# An antibody Fv against a bacterial YbaB/EbfC protein

The target is a bacterial nucleoid-associated protein of the YbaB/EbfC family. Its binding site combines a β-strand with neighbouring helices.

Target sequence: MGFMNQAKDMYKLQKQAKQIKKELKNIHIESEVDGVVITVDGEQHFLDVKIAEAIAGDAKRMGKAFLEAANKAIKKSQTIGAEKMKDVMGGLSGMFGQN

Starting heavy-chain and light-chain sequences: VH: QVQLVQSGAEVKKPGSSVKVSCKASGGSFSSFNFGWVRQAPGQGLEWVGSVNPLLGTINYARKFQGRVTITADKSSNIAYMELTSLRFEDTAVYYCARPSGAIIRLDRPPITIGLDVWGQGTTVTVSS VL: QSALTQPPSASGSPGQSVTISCTGTYNDVGSIEYVSWYQQHAGKVPKLMIFEDSKRPSGVPDRFSGSKSGNTASLTVSGLQAEDEADYYCSSVDSSLNEQVFGGGTKLTVL

Predicted starting complex, target first:
């Protein structure tokens, strides 16, 4: 009967995922576009916005720069999260072999 | 908890090279990077460089460029720091350390922040 | 030479508060960023006390606090205890060099 072994494996996966989540919170991704700097963490939480004084009076320019910087930051955050999960999945692939 | 265990003390002659290893074991293993810091006798801490396995990047402090090579073997969880053309002033304790976090900048190399797990140090003595 | 300036020594009596400064030098575009503080007892490895300017790792007492204003970071040790006697190093990202740097260190003496 493999119920206890499968339960242990699922619990180990949950614990690994919790640890990866903690590590992702400690990764800051900074993206700069046209004097706007957006910072997100590895869990895609927005942490900070900095706007250069040179563009602070130009709402259209700020809005465009914000969108571009935010989208770049979120995309990078998703890529890093996928790479960390790939390490966990690589361990699972080794367990299953070529079957 | 992650633990870092370094290779043993070394005595080297000027002009030779040294390769220090740092094995990560136990706890949750982070794929951020490994930092290398040295401390000469009676002196402060000095940054040497790092490797970031997640991004495949290596950063060397300007002082050591051309003489240092930092590598990592992901399969064994061992990082290496090799310093060549050794001088008497390279006598120091060499530490590997793990960052608590990282700053990813899209147009520049990533930066480590906070070194929360430290190896025990490897004493390198350069003596003729 | 270090790009981060710390006083070489500091002292206080048990129960008092001591503040150690860490100041960046010339022409950093922006402030010093992502400041960390390390404690090193004689003969021991460094221990992270503060990171990201003001965050404490798990297990570090809250009597250790970090702050930053402009191009100066500060470590404050309140309720000073004998075991706080150690060397303290700041570290920051040097934005002009795009590399991590350490301050020269401060020897804290508990009187």
């Amino acid at each position: 009967m493999g119920f206890m072994n499968q339960a242990k494996d699922m619990y180990k996966l949950q614990k690994q995922a919790k640890q990866i989540k903690k590590e992702l919170k400690n990764i800051h991704i900074e993206s700069e576009v046209d004097g706007v700097v957006i910072t997100v963490d590895g869990e895609q939480h927005f942490l900070d916005v900095k706007i250069a004084e040179a563009i602070a009076g130009d709402a259209k320019r700020m809005g465009k720069a914000f969108l571009e910087a935010a989208n770049k930051a979120i995309k990078k955050s998703q890529t890093i999260g996928a790479e960390k999960m790939k390490d966990v999945m690589g361990g699972l692939s080794g367990m299953f072999g070529q079957n | 908890q992650v633990q870092l265990v370094q290779s043993g003390a070394e005595v080297k002659k000027p002009g030779s090279s040294v390769k220090v290893s740092c094995k990560a074991s136990g706890g949750s293993f982070s794929s951020f990077n490994f930092g290398w810091v040295r401390q000469a006798p009676g002196q402060g801490l000095e940054w040497v460089g790092s490797v970031n396995p997640l991004l495949g990047t290596i950063n060397y402090a300007r002082k050591f460029q051309g003489r240092v090579t930092i590598t990592a073997d992901k399969s064994s969880n061992i990082a290496y720091m090799e310093l060549t053309s050794l001088r008497f002033e390279d006598t120091a304790v060499y530490y590997c350390a793990r960052p608590s976090g990282a700053i990813i900048r899209l147009d520049r190399p990533p930066i480590t922040i906070g070194l929360d797990v430290w190896g025990q140090g490897t004493t390198v003595t350069v003596s003729s | 030479q270090s790009a981060l300036t710390q006083p070489p020594s500091a002292s206080g009596s048990p129960g008092q508060s001591v503040t150690i400064s860490c100041t960046g030098t010339y022409n950093d575009v922006g402030s010093i960023e992502y400041v960390s503080w390390y404690q090193q007892h004689a003969g021991k490895v460094p221990k992270l006390m503060i990171f990201e300017d003001s965050k404490r790792p798990s297990g570090v007492p809250d009597r250790f606090s970090g702050s930053k204003s402009g191009n100066t970071a500060s470590l404050t040790v309140s309720g000073l205890q004998a075991e706080d006697e150690a060397d303290y190093y700041c570290s920051s990202v040097d934005s002009s060099l795009n590399e991590q740097v350490f301050g020269g260190g401060t020897k804290l003496t508990v009187l």

Numbering runs sequentially along each chain, without an antibody numbering scheme. All structures and effects described here are computed by a prediction model, not measured. Each variant is built on and compared with the reference, the best design up to that point.

## CDR-H3 and CDR-H2 beside the target's helix

Heavy-chain I104 in CDR-H3 rests against target I27, I29, K76 and I80, and its backbone pairs with H28 and E30. Would you expect I to R at position 104 to loosen the hold?

Yes, the predicted hold is far looser, and the reference stays. The model cannot place this variant reliably. A long, charged side chain probably suits neither the greasy isoleucines nor the positive K76.

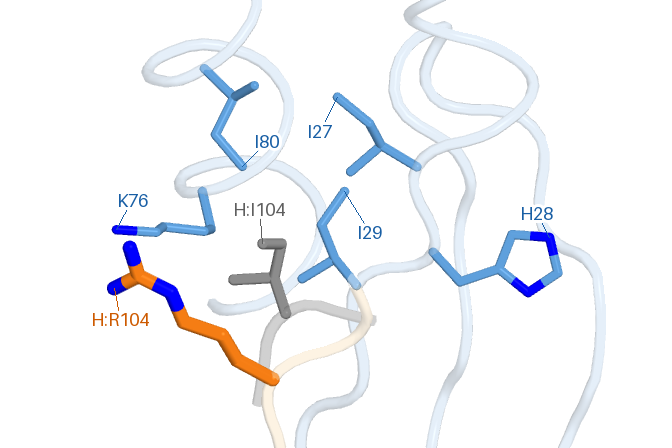
Heavy-chain I to R at position 104, overlaid on the earlier pose near target I27, H28, I29, K76 and I80, with the old side chain gray, the new one orange and target residues blue. Each close-up shows one of several predicted models, with close polar atoms joined by dashes; the text follows the consensus of the predictions, so the two can differ.

Heavy-chain L54 in CDR-H2 leans on target E83. Can I order L to I at position 54 without worrying about binding?

No, predicted binding drops sharply, and the mutation is set aside. No trustworthy pose emerges, so contacts cannot explain the loss. Isoleucine branches closer to the backbone than leucine, which may matter in this loop.

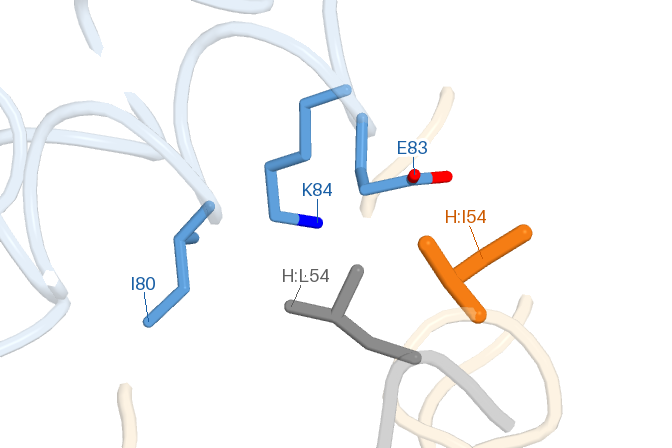
Heavy-chain L to I at position 54, with target I80, E83 and K84.

Heavy-chain F34 in CDR-H1 has no lasting target contact, while L54 meets target E83. How does affinity respond to F to I at position 34 together with L to I at position 54?

Predicted affinity falls steeply, again without a dependable pose, and neither mutation is kept. The mutation at 54 does as much alone, so this says little about position 34.

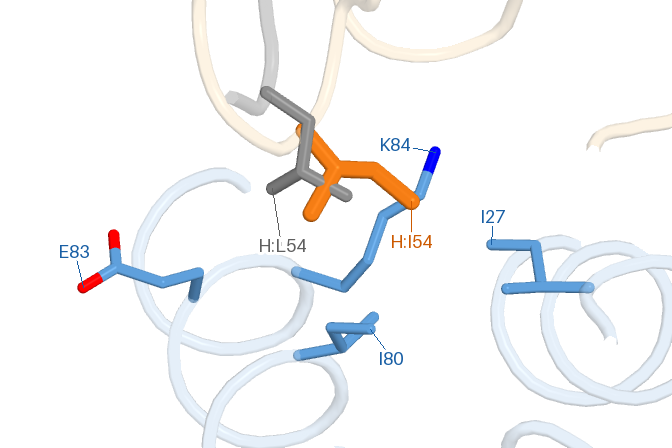
Heavy-chain L to I at position 54 in the double variant, with target I27, I80, E83 and K84.

## CDR-H3 along the target's strand

Heavy-chain T57 in CDR-H2 makes no regular target contact, and G101 in CDR-H3 only grazes target N26. Would T to S at position 57 plus G to R at position 101 loosen the hold?

No, the modelled hold tightens, and this variant becomes the reference. S57 remains uninvolved, while R101 lies against target N26 and H28 and hydrogen-bonds to H28. Light-chain Y34 gains packing against target E30, although hydrogen bonds from heavy-chain S100 to N26 and light-chain E52 to H28 disappear. Arginine's reach is a plausible benefit, but this pair cannot separate the two mutations.

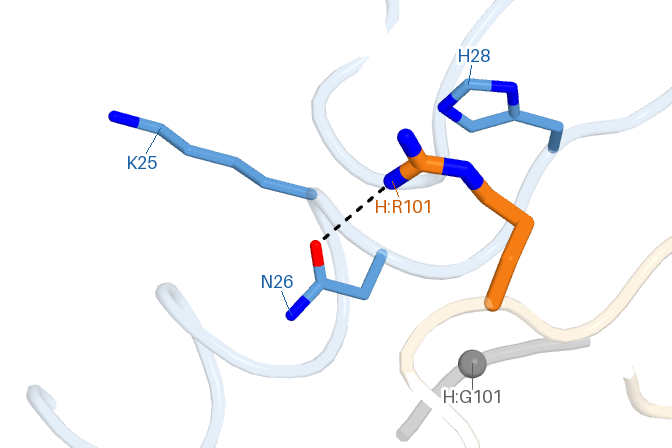
Heavy-chain G to R at position 101, with target K25, N26 and H28.

Heavy-chain I103 sits against target E30. Is I to T at position 103 safe to order?

No, binding is predicted to drop, so I103 stays. Threonine still meets E30, but heavy-chain R101 loses its packing against target N26. The smaller, more polar side chain may cover the strand less well, though the contacts offer little explanation.

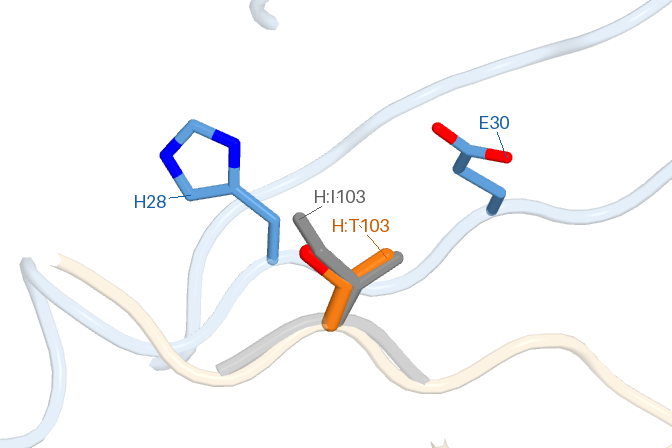
Heavy-chain I to T at position 103, with target H28 and E30.

Heavy-chain S100 brushes target N26, and L106 nestles against target I29, S31, K72 and K76. What do S to T at position 100 and L to N at position 106 do to affinity?

There is no discernible predicted effect, and the reference stands. T100 also just brushes N26. N106 gives up leucine's packing, but pairs its backbone with target E30 and hydrogen-bonds to the backbone of E32. These polar contacts may make up for the lost packing.

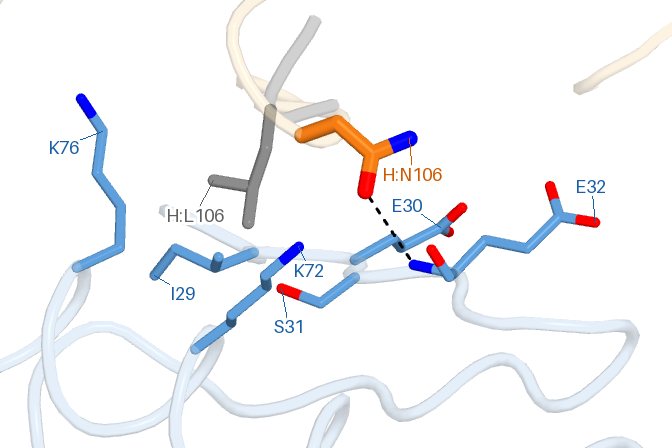
Heavy-chain L to N at position 106, with target I29, E30, S31, E32, K72 and K76.

Heavy-chain R101 contacts target N26 and hydrogen-bonds to H28, while I103 meets E30. Should I expect a looser hold from R to K at position 101 with I to Y at position 103?

Yes, the computed hold is much looser, and both are discarded. K101 retains only packing against H28. Y103 hydrogen-bonds to H28 and lies against it and E30. Lysine may be a poor substitute for arginine's flat tip, or tyrosine may crowd the strand, and either could be responsible.

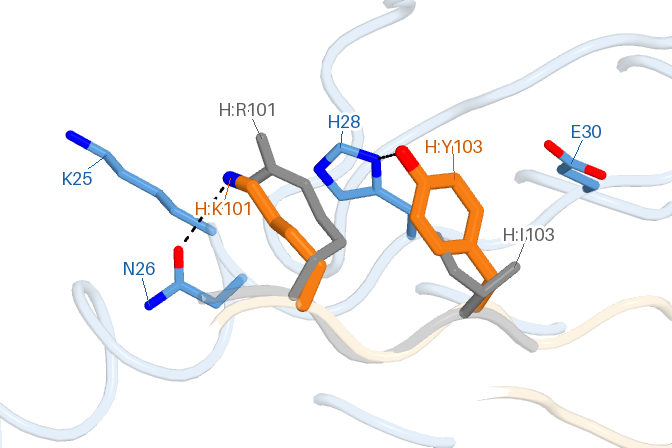
Heavy-chain R to K at position 101 and I to Y at position 103, with target K25, N26, H28 and E30.

## CDR-H1 and CDR-H3 facing the helices

Heavy-chain G27 in CDR-H1 has no consistent target contact. Can I order G to R at position 27 without losing binding?

Yes, predicted binding holds about steady, so the reference is unchanged. R27 only skims target Q19 and E23, and heavy-chain R101 loses its packing against N26. The new arginine is probably too peripheral to contribute much.

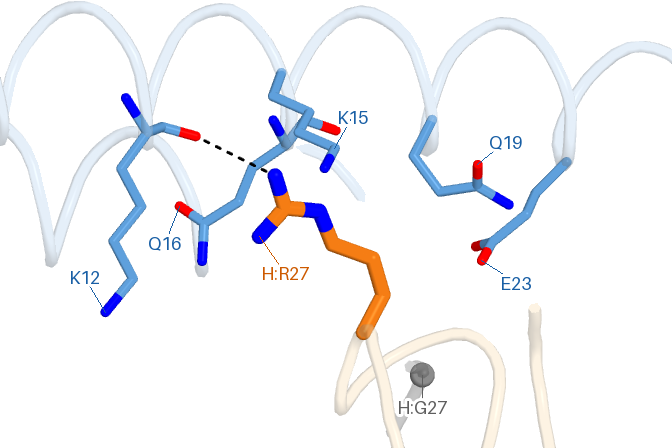
Heavy-chain G to R at position 27, with the old binder overlaid on the new pose near target K12, K15, Q16, Q19 and E23.

Heavy-chain L106 fits against target I29, S31, K72 and K76. How does L to Y at position 106 affect affinity?

Predicted affinity decreases greatly, and leucine stays. Y106 reaches S31, K72 and K76 and pairs its backbone with E30, but both it and heavy-chain I104 lose target I29. Heavy-chain R101 loses N26, while heavy-chain S28 gains a hydrogen bond to E23 and F32 gains packing against N26. Since the smaller asparagine is tolerated in its paired variant, the ring may simply be too bulky.

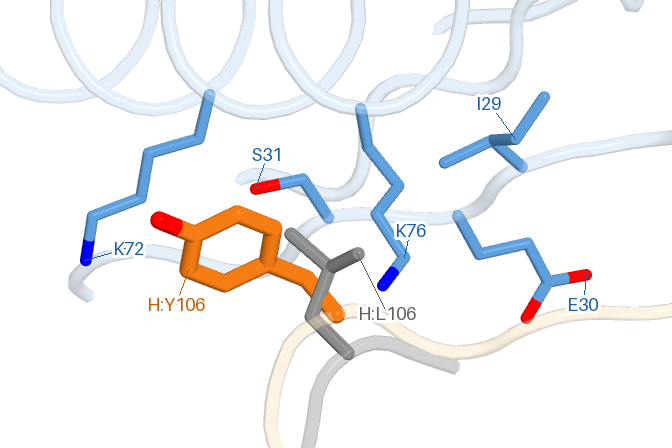
Heavy-chain L to Y at position 106, with target I29, E30, S31, K72 and K76.

Heavy-chain S31 lightly touches target E23 and K84, while I104 contacts I27, I29 and I80 and pairs with the strand. Would S to K at position 31 with I to W at position 104 loosen the hold?

Yes, the predicted hold weakens greatly, and neither is carried forward. K31 finds no stable partner. W104 keeps the backbone pairing and meets target I29, K76 and I80, but loses I27. Together with the arginine variant, this suggests limited room at 104, though K31 may share the blame.

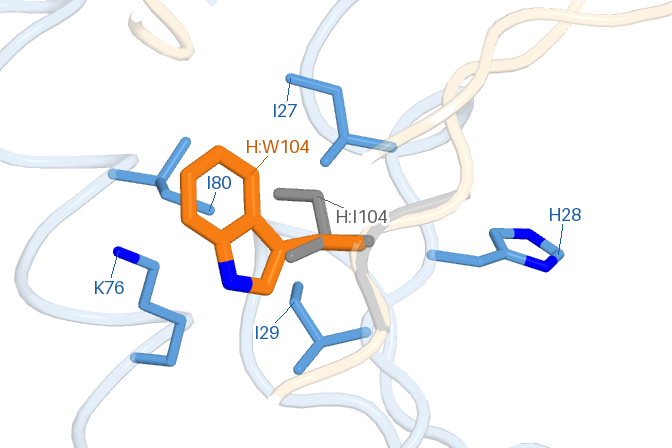
Heavy-chain I to W at position 104, with target I27, H28, I29, K76 and I80.

## CDR-H3 beside target N26, H28 and E30

Heavy-chain R101 lies along target N26 and H28, hydrogen-bonding to the latter. Can I order R to A at position 101 without concern?

No, binding is expected to drop, so R101 remains. Alanine hardly reaches either residue, although heavy-chain I103 gains contact with H28. This single mutation supports the inference that arginine's long side chain is useful here.

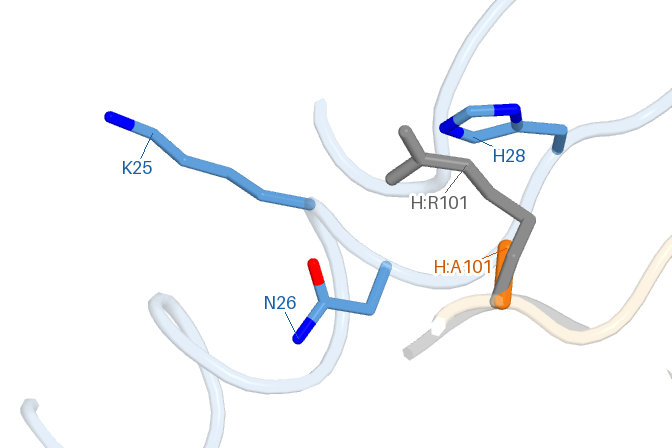
Heavy-chain R to A at position 101, with target K25, N26 and H28.

Heavy-chain R105 makes only glancing contact with target E30. What happens to affinity with R to Q at position 105?

Predicted affinity increases, and this variant becomes the reference. Q105 also only grazes E30, but its neighbours adjust. Heavy-chain D107 now rests on target E32 and hydrogen-bonds to its backbone, and A102 gains packing against I27. Heavy-chain R101 and A102 lose their contacts with N26, and I103 loses E30. The benefit seems indirect, perhaps because removing a positive charge lets the loop settle differently beside a lysine-rich helix.

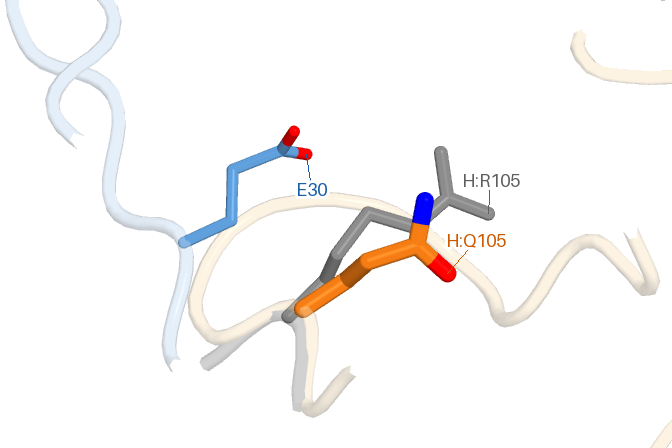
Heavy-chain R to Q at position 105, with target E30.

Heavy-chain S100 now has no persistent target contact. Would you expect S to A at position 100 to loosen the hold?

No, the modelled hold is about the same, and the reference stays. A100 is equally uninvolved. Heavy-chain S28 and S31 gain hydrogen bonds to target K84, and Q105 settles against E30, without evident benefit. The serine hydroxyl appears dispensable.

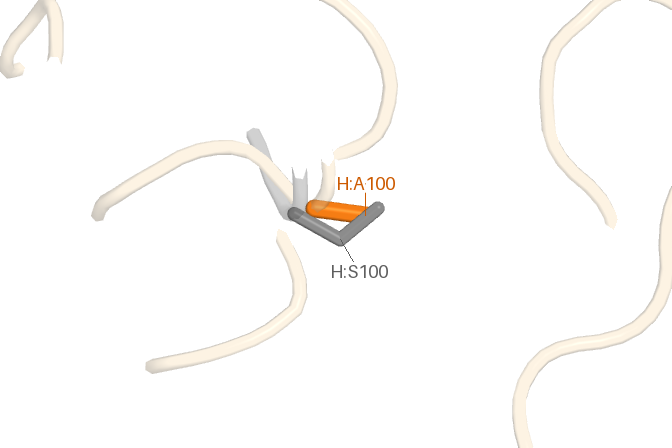
Heavy-chain S to A at position 100, with no target residue near enough to draw.

Heavy-chain S100 stands clear of the target, while A102 touches target I27 and pairs its backbone with H28. Is S to A at position 100 with A to I at position 102 safe to order?

No, predicted binding drops sharply, and the pair is dropped. A100 grazes target N26, while I102 keeps alanine's contacts and adds a backbone bond to N26. The pose shifts: heavy-chain L54 moves from target I80 to K84, L55 meets I80, I103 regains E30, and L106 loses I29 and its backbone bond with E30. Because the mutation at 100 is neutral alone, the larger side chain at 102 is the likely cause.

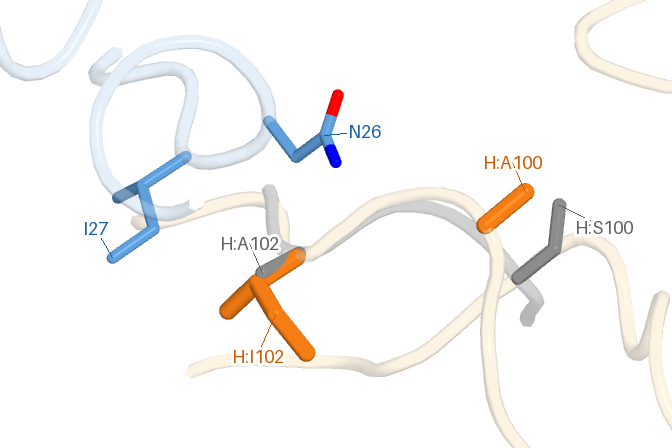
Heavy-chain A to I at position 102 and S to A at position 100, with target N26 and I27.

## CDR-H3 at target E32 and K72

Heavy-chain D107 forms a salt bridge with target K72, rests on E32 and hydrogen-bonds to its backbone, while R108 forms a salt bridge with E32. How do D to N at position 107 and R to H at position 108 affect affinity?

Computed affinity falls steeply, and the reference stands. N107 keeps the E32 contacts and H108 hydrogen-bonds to E32, but the salt bridges vanish. Heavy-chain R101 also loses packing against H28, while I103 regains E30. Lost charge pairing is the likely reason, though the blame cannot be divided.

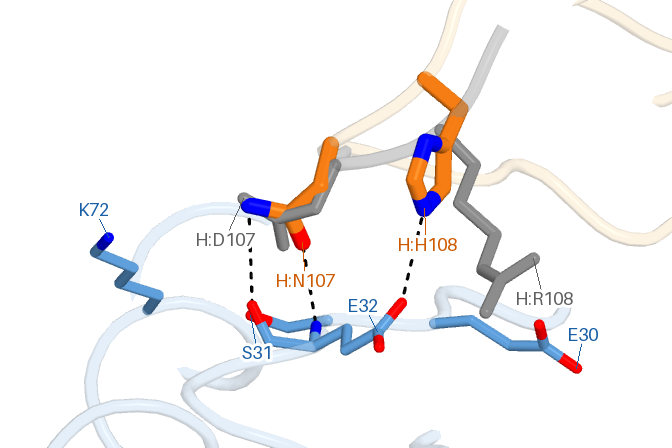
Heavy-chain D to N at position 107 and R to H at position 108, with target E30, S31, E32 and K72.

With heavy-chain D107 engaging target E32 and K72, would D to S at position 107 alone loosen the hold?

Yes, the predicted hold is far looser, so D107 stays. Serine preserves the E32 contacts but cannot form the salt bridge to K72. Heavy-chain L106 also loses K72, and R108 loses its salt bridge with E32. Aspartate seems both to pair with the lysine and to position its neighbours.

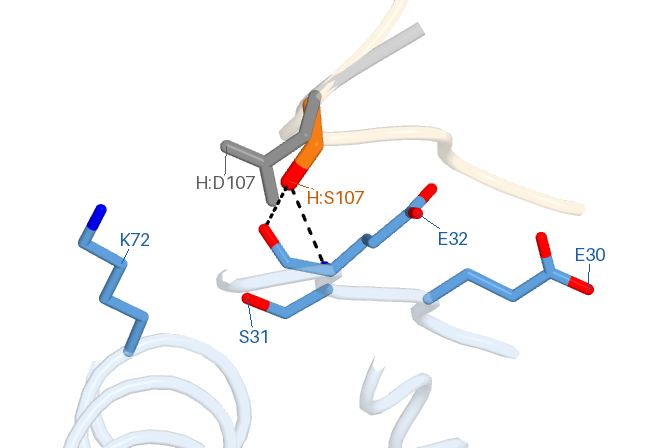
Heavy-chain D to S at position 107, with target E30, S31, E32 and K72.

## The resulting complex

The best design carries three heavy-chain mutations: T to S at position 57, G to R at position 101 and R to Q at position 105. It is predicted to bind far better than the start, with moderate confidence in the modelled interface.

Final sequences: VH: QVQLVQSGAEVKKPGSSVKVSCKASGGSFSSFNFGWVRQAPGQGLEWVGSVNPLLGSINYARKFQGRVTITADKSSNIAYMELTSLRFEDTAVYYCARPSRAIIQLDRPPITIGLDVWGQGTTVTVSS VL: QSALTQPPSASGSPGQSVTISCTGTYNDVGSIEYVSWYQQHAGKVPKLMIFEDSKRPSGVPDRFSGSKSGNTASLTVSGLQAEDEADYYCSSVDSSLNEQVFGGGTKLTVL

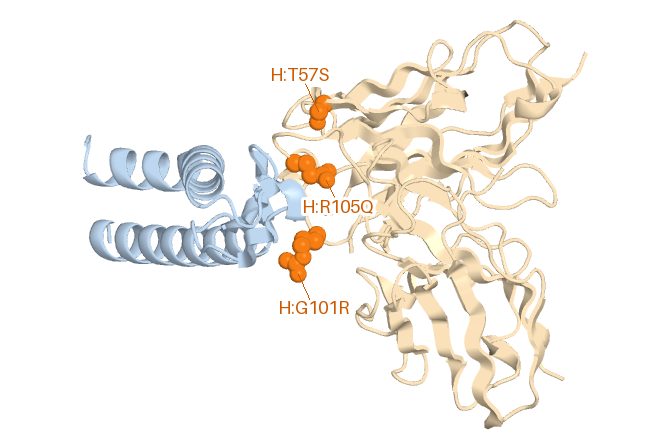
The whole final complex, with the target pale blue, the binder pale orange and side chains that differ from the start as orange spheres.

## What this target wants from a binder

The predictions favor a CDR-H3 whose backbone pairs with target H28 and E30 through heavy-chain positions 102, 104 and 106. They favor a small alanine at 102 beside target I27, and medium-sized aliphatic side chains at 104 and 106 against I29. Asparagine at 106 appears tolerable.

Around this core, the favored heavy-chain residues are arginine at 101 against target H28, isoleucine at 103, glutamine over arginine at 105, and leucine at 54 against I80. Aspartate at 107 and arginine at 108 complement target K72 and E32, although only 107 is tested alone. Heavy-chain positions 27 and 100 look permissive for the mutations tried.

The predictions argue against bulky side chains at 102, 104 and 106, a positive charge at 104, isoleucine at 54, and removing the negative charge at 107.